User: The target is the ArnR1-like winged helix-turn-helix domain-containing protein from Candidatus Hydrogenedentes. Its sequence: MAHNRAFVERQRDIRLEVLNRLYDQRSANAKPPSPDFVWERELLRTDCAPDEVRFALGYLAETGEIAADGCKYRITAAGIRAVERLLLDHEGD
The starting binder, a 93-residue minibinder: SKKIKEFKKKIKIIEKIVKENEDSDDKQLKKEMKMLYKDLKELMKELENADEEDAEDLKNKIERGINFFKDVFLELIEKHGKYEALGILALLN

Co-folded model of the target and the binder:
């Protein structure tokens, strides 16, 4: 399968946006019975086809950084570490 | 509260829509409607048990979920030419 550079860069951006949004959702809703998840529909974008977002979600689920349950998603501990590592590395650089 | 009564009414309408479209050939949209309905029921259960501090976030999530259900049902109506169902969709406004 051939993919162009723009698709690859969009995939990177989508994955980071998903992780950041799910991180924010969970950190703002840390105590039960808070809604610590995000629906797929909340993650769809106007700048690309829904299948590009779904591809990124599938990848993040396979890496274990998010957990899928039907059409809803939650960040995992691994995803939290990835977000925080990126934030701290940028500030430390 | 008055908002909780409103949500219960809309979720009963959503239940009816899901049941009436169980035989739809559109597996993806049907599945998405069923998953949203399940999630909304769970969130309503949590809202009924939530203290006032937690209730606002739950209400906001439920409202977003109802709006996403409207979007999915509208998509089904348009895709399959089921325009007679627009009146039912309007009951979720």
């Amino acid at each position: 399968m051939a993919h162009n550079r723009a698709f690859v860069e969009r995939q990177r951006d989508i994955r980071l946006e998903v992780l950041n949004r799910l991180y924010d959702q969970r950190s703002a809703n840390a105590k039960p019975p808070s809604p610590d998840f995000v629906w797929e529909r909340e993650l769809l974008r106007t700048d690309c086809a829904p299948d590009e977002v779904r591809f990124a979600l599938g990848y993040l689920a396979e890496t274990g950084e998010i957990a899928a349950d039907g059409c809803k998603y939650r960040i995992t501990a691994a995803g939290i570490r990835a977000v925080e590592r990126l934030l701290l590395d940028h500030e430390g650089d | 509260s008055k908002k909780i009564k409103e949500f219960k009414k809309k979720i009963k309408i959503i239940e009816k829509i899901v049941k009436e479209n169980e035989d739809s050939d559109d597996k993806q949209l049907k599945k998405e409607m069923k998953m949203l309905y399940k999630d909304l029921k769970e969130l309503m259960k949590e809202l009924e048990n939530a203290d006032e501090e937690d209730a606002e976030d739950l209400k906001n999530k439920i409202e977003r979920g109802i709006n996403f259900f409207k979007d999915v049902f509208l998509e089904l109506i348009e895709k399959h030419g089921k325009y007679e169902a627009l009146g039912i969709l309007a009951l979720l406004n």
Everything here is computed, not measured: models generated the interfaces, and scoring them gave the predicted effects on binding. The first mutant carries one edit, M35Q. Is it predicted to raise, lower or preserve binding to the target?

Expert: Preserve it: the prediction is about level, so the starting design stays the best design so far. The binder's M35 sits in helix 2 and packs on G70 and C71, in a loop of the target. Q35 keeps G70 but loses C71. Q is polar but close to M in length, so it probably fills much of the same space.

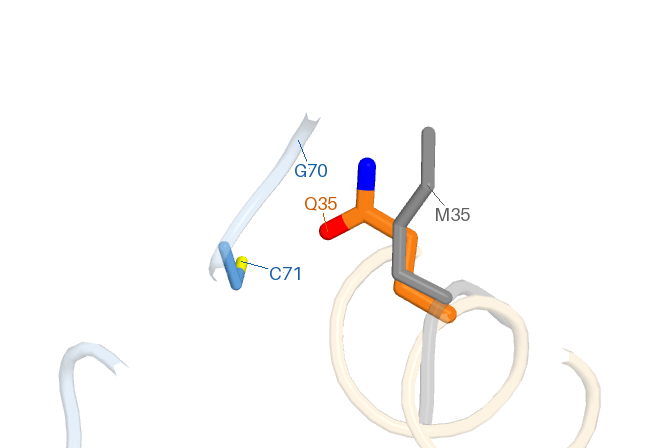
M35Q in close-up, with the old side chain in gray, the new one in orange and the target's G70 and C71 in blue. Throughout, dashed lines are the polar contacts of just the one model drawn; the text follows the consensus of the predictions, so the two can differ.

User: Next, from the same design, a mutant with E32R, L36R and E75Q. In what direction, if any, is this set expected to move binding?

Expert: Sharply downward, so none of it is kept. In the best design so far, E32 and L36 lie on helix 2 and E75 on helix 3. E32 and E75 both form salt bridges with the target's R41, although E32 also sits near the like-charged E40. L36 packs on the target's W39. The model finds no trustworthy pose for the mutant, so there are no new contacts to compare. A likely factor is charge: R32 would bring a positive side chain to a spot where E32 had been paired with a positive one. The three edits can't be separated.

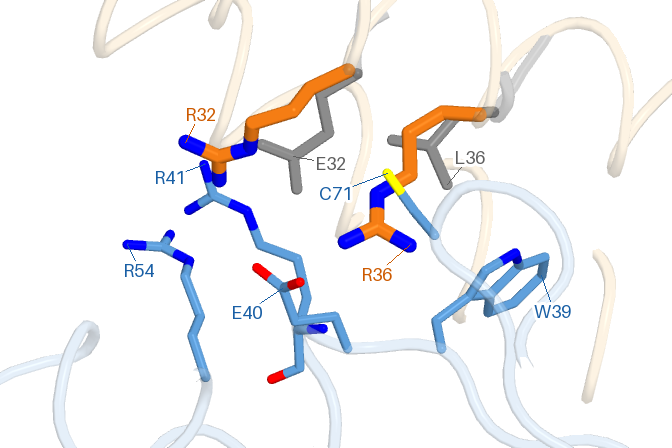
E32R and L36R, with the mutant laid onto the earlier design's pose, near the target's W39, E40, R41, R54 and C71.

User: Now E42A, L43E and G65N together. In the computational model, do they tighten or loosen the complex, or neither?

Expert: They loosen it by a large margin, and the best design so far is unchanged. The binder's E42, on helix 2, had a salt bridge with the target's K72, and its neighbor L43 packed on the target's F37 and W39. A42 and E43 hold no steady contact. On helix 3, N65 stays as marginal to W39 as G65 was. The whole pose shifts, and the binder's D39 loses its H-bond to W39. A charged E is probably a poor stand-in for a greasy L beside two aromatic residues, but the edits came as a group.

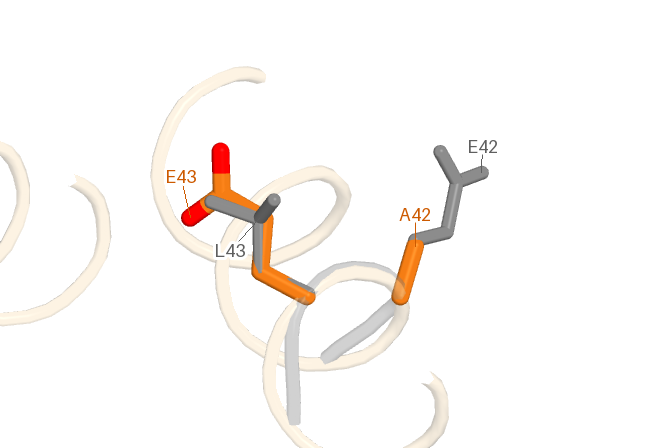
L43E and E42A, with the old binder laid onto the new pose; no target residue is close enough to be drawn.

User: What about D54K, D57N and R64W, all on helix 3? Are they predicted to raise, lower or preserve binding?

Expert: To lower it, again by a lot, so they are dropped. D54 had a salt bridge with the target's K31, and R64 had one with the target's E42, while D57 only grazed N29 and P35. In the mutant, K54 has no steady contact, N57 grazes S34, and W64 packs on P33. The pose moves, and the binder's E42 loses its salt bridge with K72. Two attractive charge pairs are gone, and K54 would repel K31, which may explain part of the drop. No single edit can be blamed.

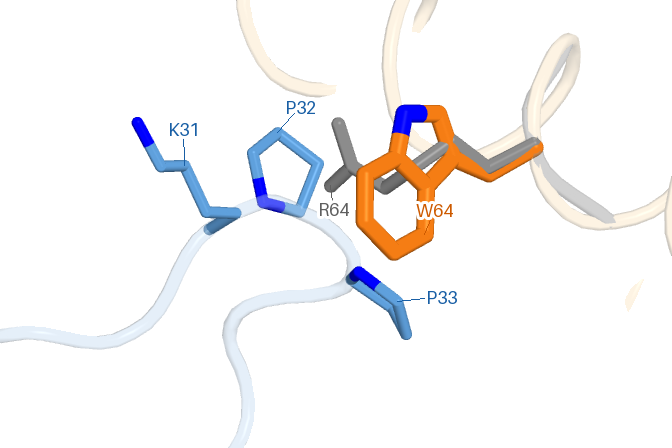
R64W, with the old binder laid onto the new pose, near the target's K31, P32 and P33.

User: Back to position 35, with M35Y alone. In what direction, if any, is it expected to move binding?

Expert: Upward, and plainly so: this mutant becomes the best design so far, and Y35 is carried forward. Like M35, Y35 packs on the target's G70 and C71. Elsewhere, E32 gains a salt bridge with the target's R54, and D54 now packs on P33. The list of contacts at position 35 is unchanged, so it doesn't explain the gain by itself. Perhaps the larger aromatic ring covers more of this surface.

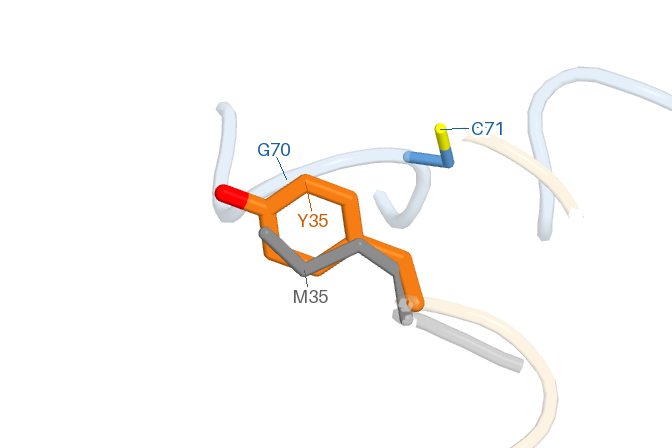
M35Y in close-up, with the target's G70 and C71.

User: Starting now from the Y35 design, take D57Y, F68V and K70A on helix 3. Does the modelled complex become tighter, looser or neither?

Expert: Tighter, by a plain margin, and all three edits are carried forward. D57 only grazed the target, whereas Y57 packs on N29 and P35 and forms H-bonds to Q25 and to the backbone of P35. V68 keeps F68's packing on W39, R41 and E42. Position 70 has no steady contact before or after. There are losses too: the binder's E42 no longer pairs with K72, nor K61 with the target's E42. Y57's larger side chain, with its added contacts, may help, but the three edits share the credit.

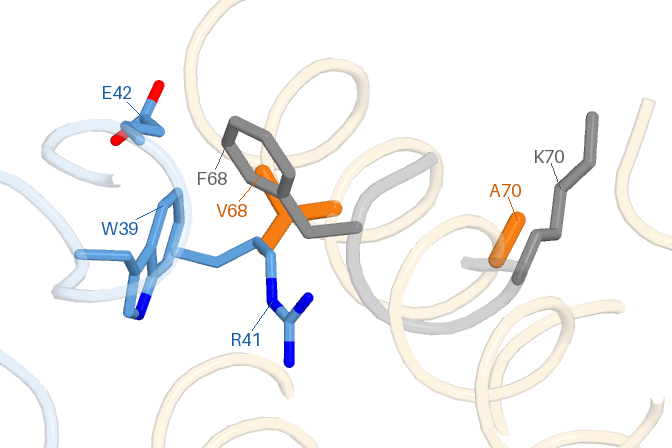
F68V and K70A in close-up, with the target's W39, R41 and E42.

User: From that design, E32Q, Y57M and K61I. Are they predicted to raise, lower or preserve binding?

Expert: To lower it, by a wide margin, so the best design so far stands. E32 pairs with the target's R41 and R54. K61, on helix 3, packs on F37 and W39 and forms an H-bond to the backbone of F37. Y57 makes the contacts just described. The model gives no reliable pose for the mutant, so what replaces them is unknown. Q32 removes a negative charge near two positive residues, and I61 can't form K61's H-bond. Either could matter, but this mutant can't say which.

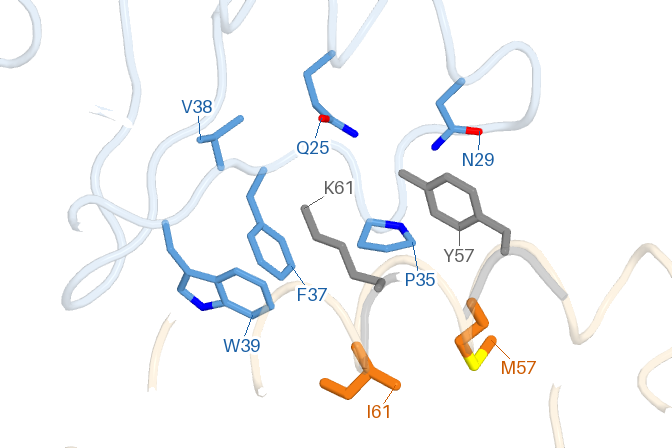
K61I and Y57M, with the mutant laid onto the earlier design's pose, near the target's Q25, N29, P35, F37, V38 and W39.

User: And E32A, Y35F and D54Y together? In what direction, if any, would binding be expected to move?

Expert: Far downward, and the edits are not kept. Here too the pose can't be trusted, so only the old contacts can be read: E32 with R41 and R54, Y35 on G70 and C71, and D54 in a salt bridge with K31. A32 and Y54 take away two negative charges that faced positive target residues, a plausible cause. F35 differs from Y35 only by a hydroxyl, but its own effect is hidden in the group.

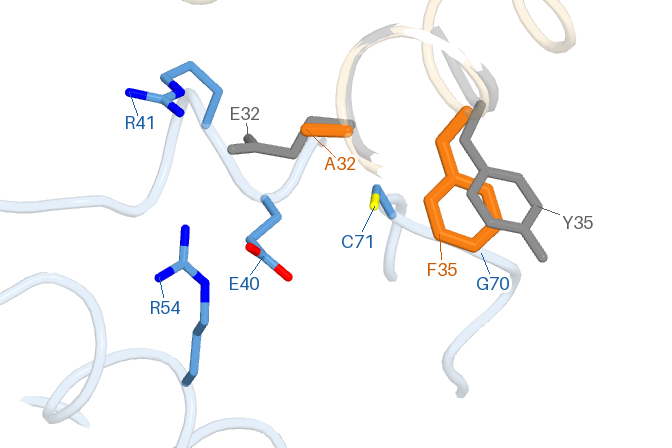
E32A and Y35F, with the mutant laid onto the earlier design's pose, near the target's E40, R41, R54, G70 and C71.

User: Then a single edit, L43N. In the computational model, does it tighten the complex, loosen it or do neither?

Expert: It loosens the complex, plainly though not drastically, so L43 stays. L43 packs on the target's P35, F37 and W39, and N43 holds no steady contact with any of them. Nearby, the binder's D39 loses its H-bond to W39, while R64 gains one to the backbone of F37. N is shorter and polar, a likely mismatch for this greasy patch. With only one edit, the predicted loss belongs to position 43.

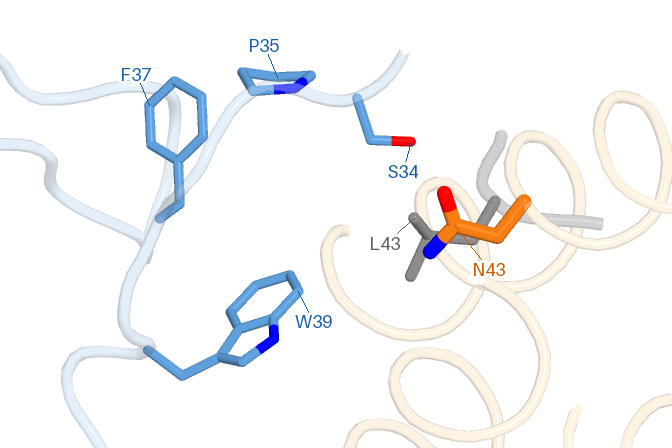
L43N in close-up, with the target's S34, P35, F37 and W39.

User: Next is R64K, on its own. Is it predicted to raise, lower or preserve binding?

Expert: Preserve it, so R64 remains in the best design so far. Both side chains pack on the target's W39 and E42, and both form a salt bridge with E42. The positive charge is probably what matters most here, and K keeps it. Farther along, Q28 loses its H-bond to E40 without a visible penalty.

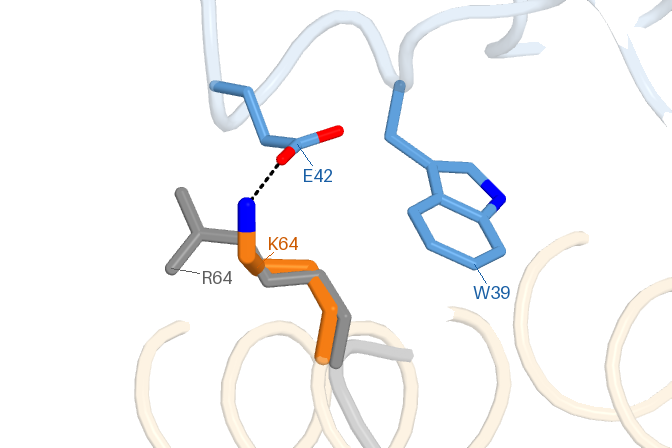
R64K in close-up, with the target's W39 and E42.

User: How about L29P, E53D and E75N? In what direction, if any, are they expected to move binding?

Expert: In no clear direction; binding is predicted to stay about level, and the edits aren't adopted. L29 on helix 2 and E53 on helix 3 were marginal, and their replacements have no steady contact. E75 had a salt bridge with the target's R41, which N75 only grazes. The binder's D71 now pairs with R41 instead, which may make up for the lost charge pair.

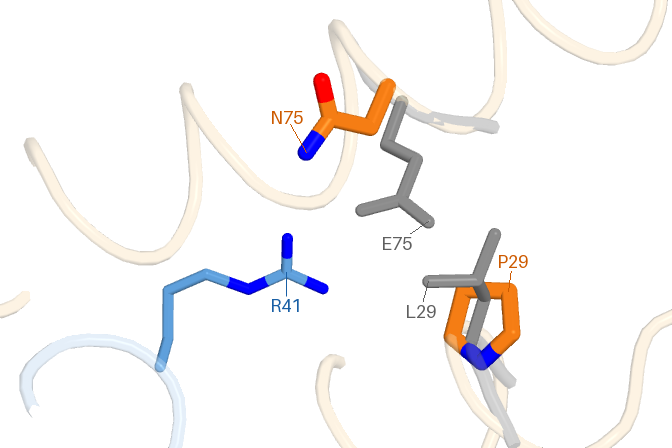
E75N and L29P in close-up, with the target's R41.

User: Now D54H, with A85G and L86F on helix 4. Does the modelled complex tighten, loosen or stay as it was?

Expert: It stays about as it was, so the best design so far keeps its residues. D54 packs on K31 and pairs with its charge. H54 gives that up, packing instead on the target's P33 and S34, with an H-bond to the backbone of P33. The new contacts may offset the lost salt bridge. Positions 85 and 86 have no steady contact in either version.

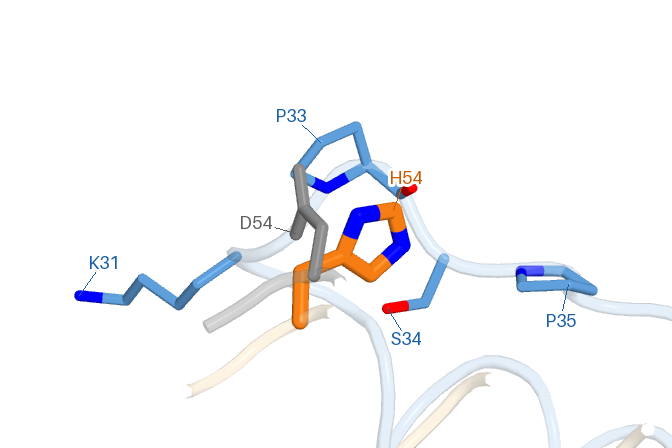
D54H in close-up, with the target's K31, P33, S34 and P35.

User: Y57M appeared earlier within a group. Alone, is it predicted to raise, lower or preserve binding?

Expert: Preserve it, and Y57 stays in place. M57 loses the H-bonds to Q25 and to the backbone of P35 but still packs on N29 and P35. K61 also picks up packing on P35, as L43 loses it. Packing probably counts for more than the H-bonds at this position. The result also makes Y57M an unlikely sole cause of the large drop seen when it came with E32Q and K61I.

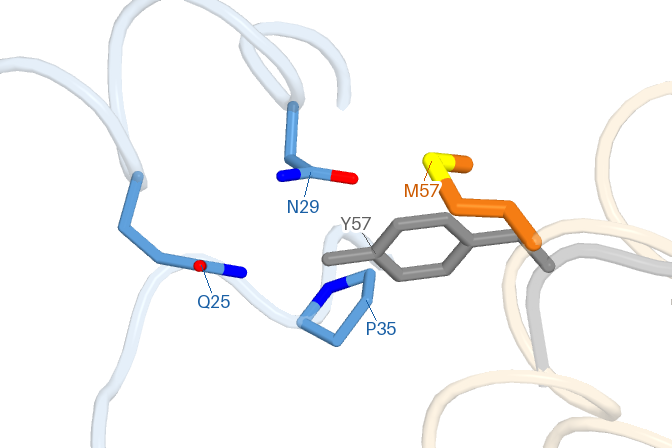
Y57M in close-up, with the target's Q25, N29 and P35.

User: Take Q28W and E46T on helix 2, plus V72D on helix 3. In what direction, if any, is binding expected to move?

Expert: Downward, by a plain margin, so the mutant is set aside. Q28 packs on R54 and has an H-bond to the target's E40; W28 packs on both but loses the H-bond. T46 gives up a marginal touch on S34. D72 keeps V72's packing on R41 and adds a salt bridge. Meanwhile, E32 loses its salt bridges with R41 and R54, which may outweigh the one gained. The edits can't be judged separately.

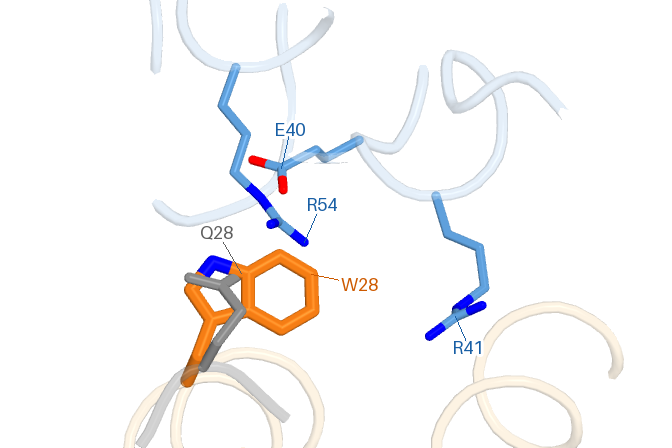
Q28W in close-up, with the target's E40, R41 and R54.

User: Position 43 again, this time L43I. Does it tighten the modelled complex, loosen it or do neither?

Expert: Neither; the prediction is about level, and L43 is retained. I43 still packs on the target's P35 and W39, though it loses F37. Q28 also drops its contacts with E40 and R54, while K61 gains an H-bond to Q25. I is as greasy as L and similar in size, which likely explains why it is tolerated where N was not.

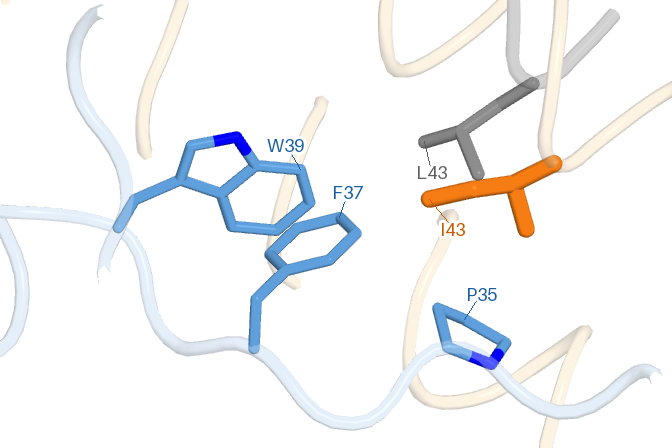
L43I in close-up, with the target's P35, F37 and W39.

User: And L29Y, L43W and G65W together? Are they predicted to raise, lower or preserve binding?

Expert: To lower it, by a large margin, so none is carried forward. W43 loses L43's packing on P35, F37 and W39 and finds no steady contact. W65 now packs on the target's W39 and E42, while Y29 grazes R41 as L29 did. The pose shifts, costing D39 its packing on W39 and Y57 both of its H-bonds. Two bulky W residues may be too large for this closely packed region, though the group leaves the cause open.

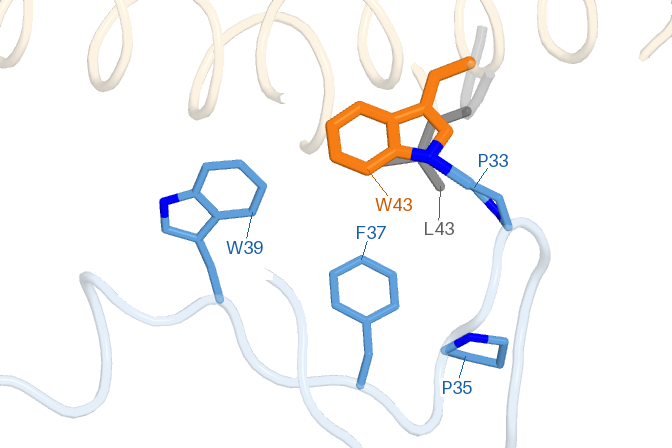
L43W in close-up, with the target's P33, P35, F37 and W39.

User: Which design is the overall best, then?

Expert: The one carrying M35Y, D57Y, F68V and K70A, predicted to bind far better than the starting design. Whether it really binds is unknown.
Its sequence: SKKIKEFKKKIKIIEKIVKENEDSDDKQLKKEMKYLYKDLKELMKELENADEEDAEYLKNKIERGINVFADVFLELIEKHGKYEALGILALLN

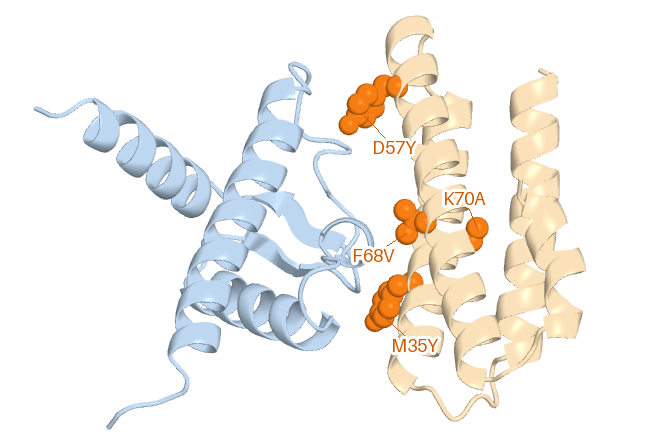
The whole final complex, with the target in pale blue, the binder in pale orange and the side chains that differ from the start as orange spheres.

User: What does this target want from a binder?

Expert: The predictions favor two neighboring helices that share the work. On helix 2, position 43 needs a medium-sized greasy side chain against P35, F37 and W39: L and I score alike, N is worse, and E and W appear only in groups that do far worse. Position 35 favors Y against G70 and C71, with M and Q about equal behind it. L36 also packs on W39, but its replacement was tried only within a group.

Charge matters around these contacts. E32 faces R41 and R54, and each group that replaces it, with R, Q or A, falls far behind, so a negative residue looks prudent there, though unproven. D39, never edited, pairs with K72 and has an H-bond to W39; some of its contacts disappear in several of the weaker mutants.

On helix 3, position 57 suits a sizeable side chain that packs on N29 and P35, either Y or M. Position 64 wants a positive charge for the target's E42, and R and K serve equally. K61 reaches F37 and W39 and is best kept, though its one replacement came in a group. V68 fits against W39, R41 and E42, but its share of the gain is unknown. Positions 54 and 75 look more forgiving, since H54 and N75 each sit in a group that holds level.

What to avoid, then, is a polar, charged or very bulky residue at 43, and, more tentatively, a positive charge at 32 or 54, where the target is itself positive.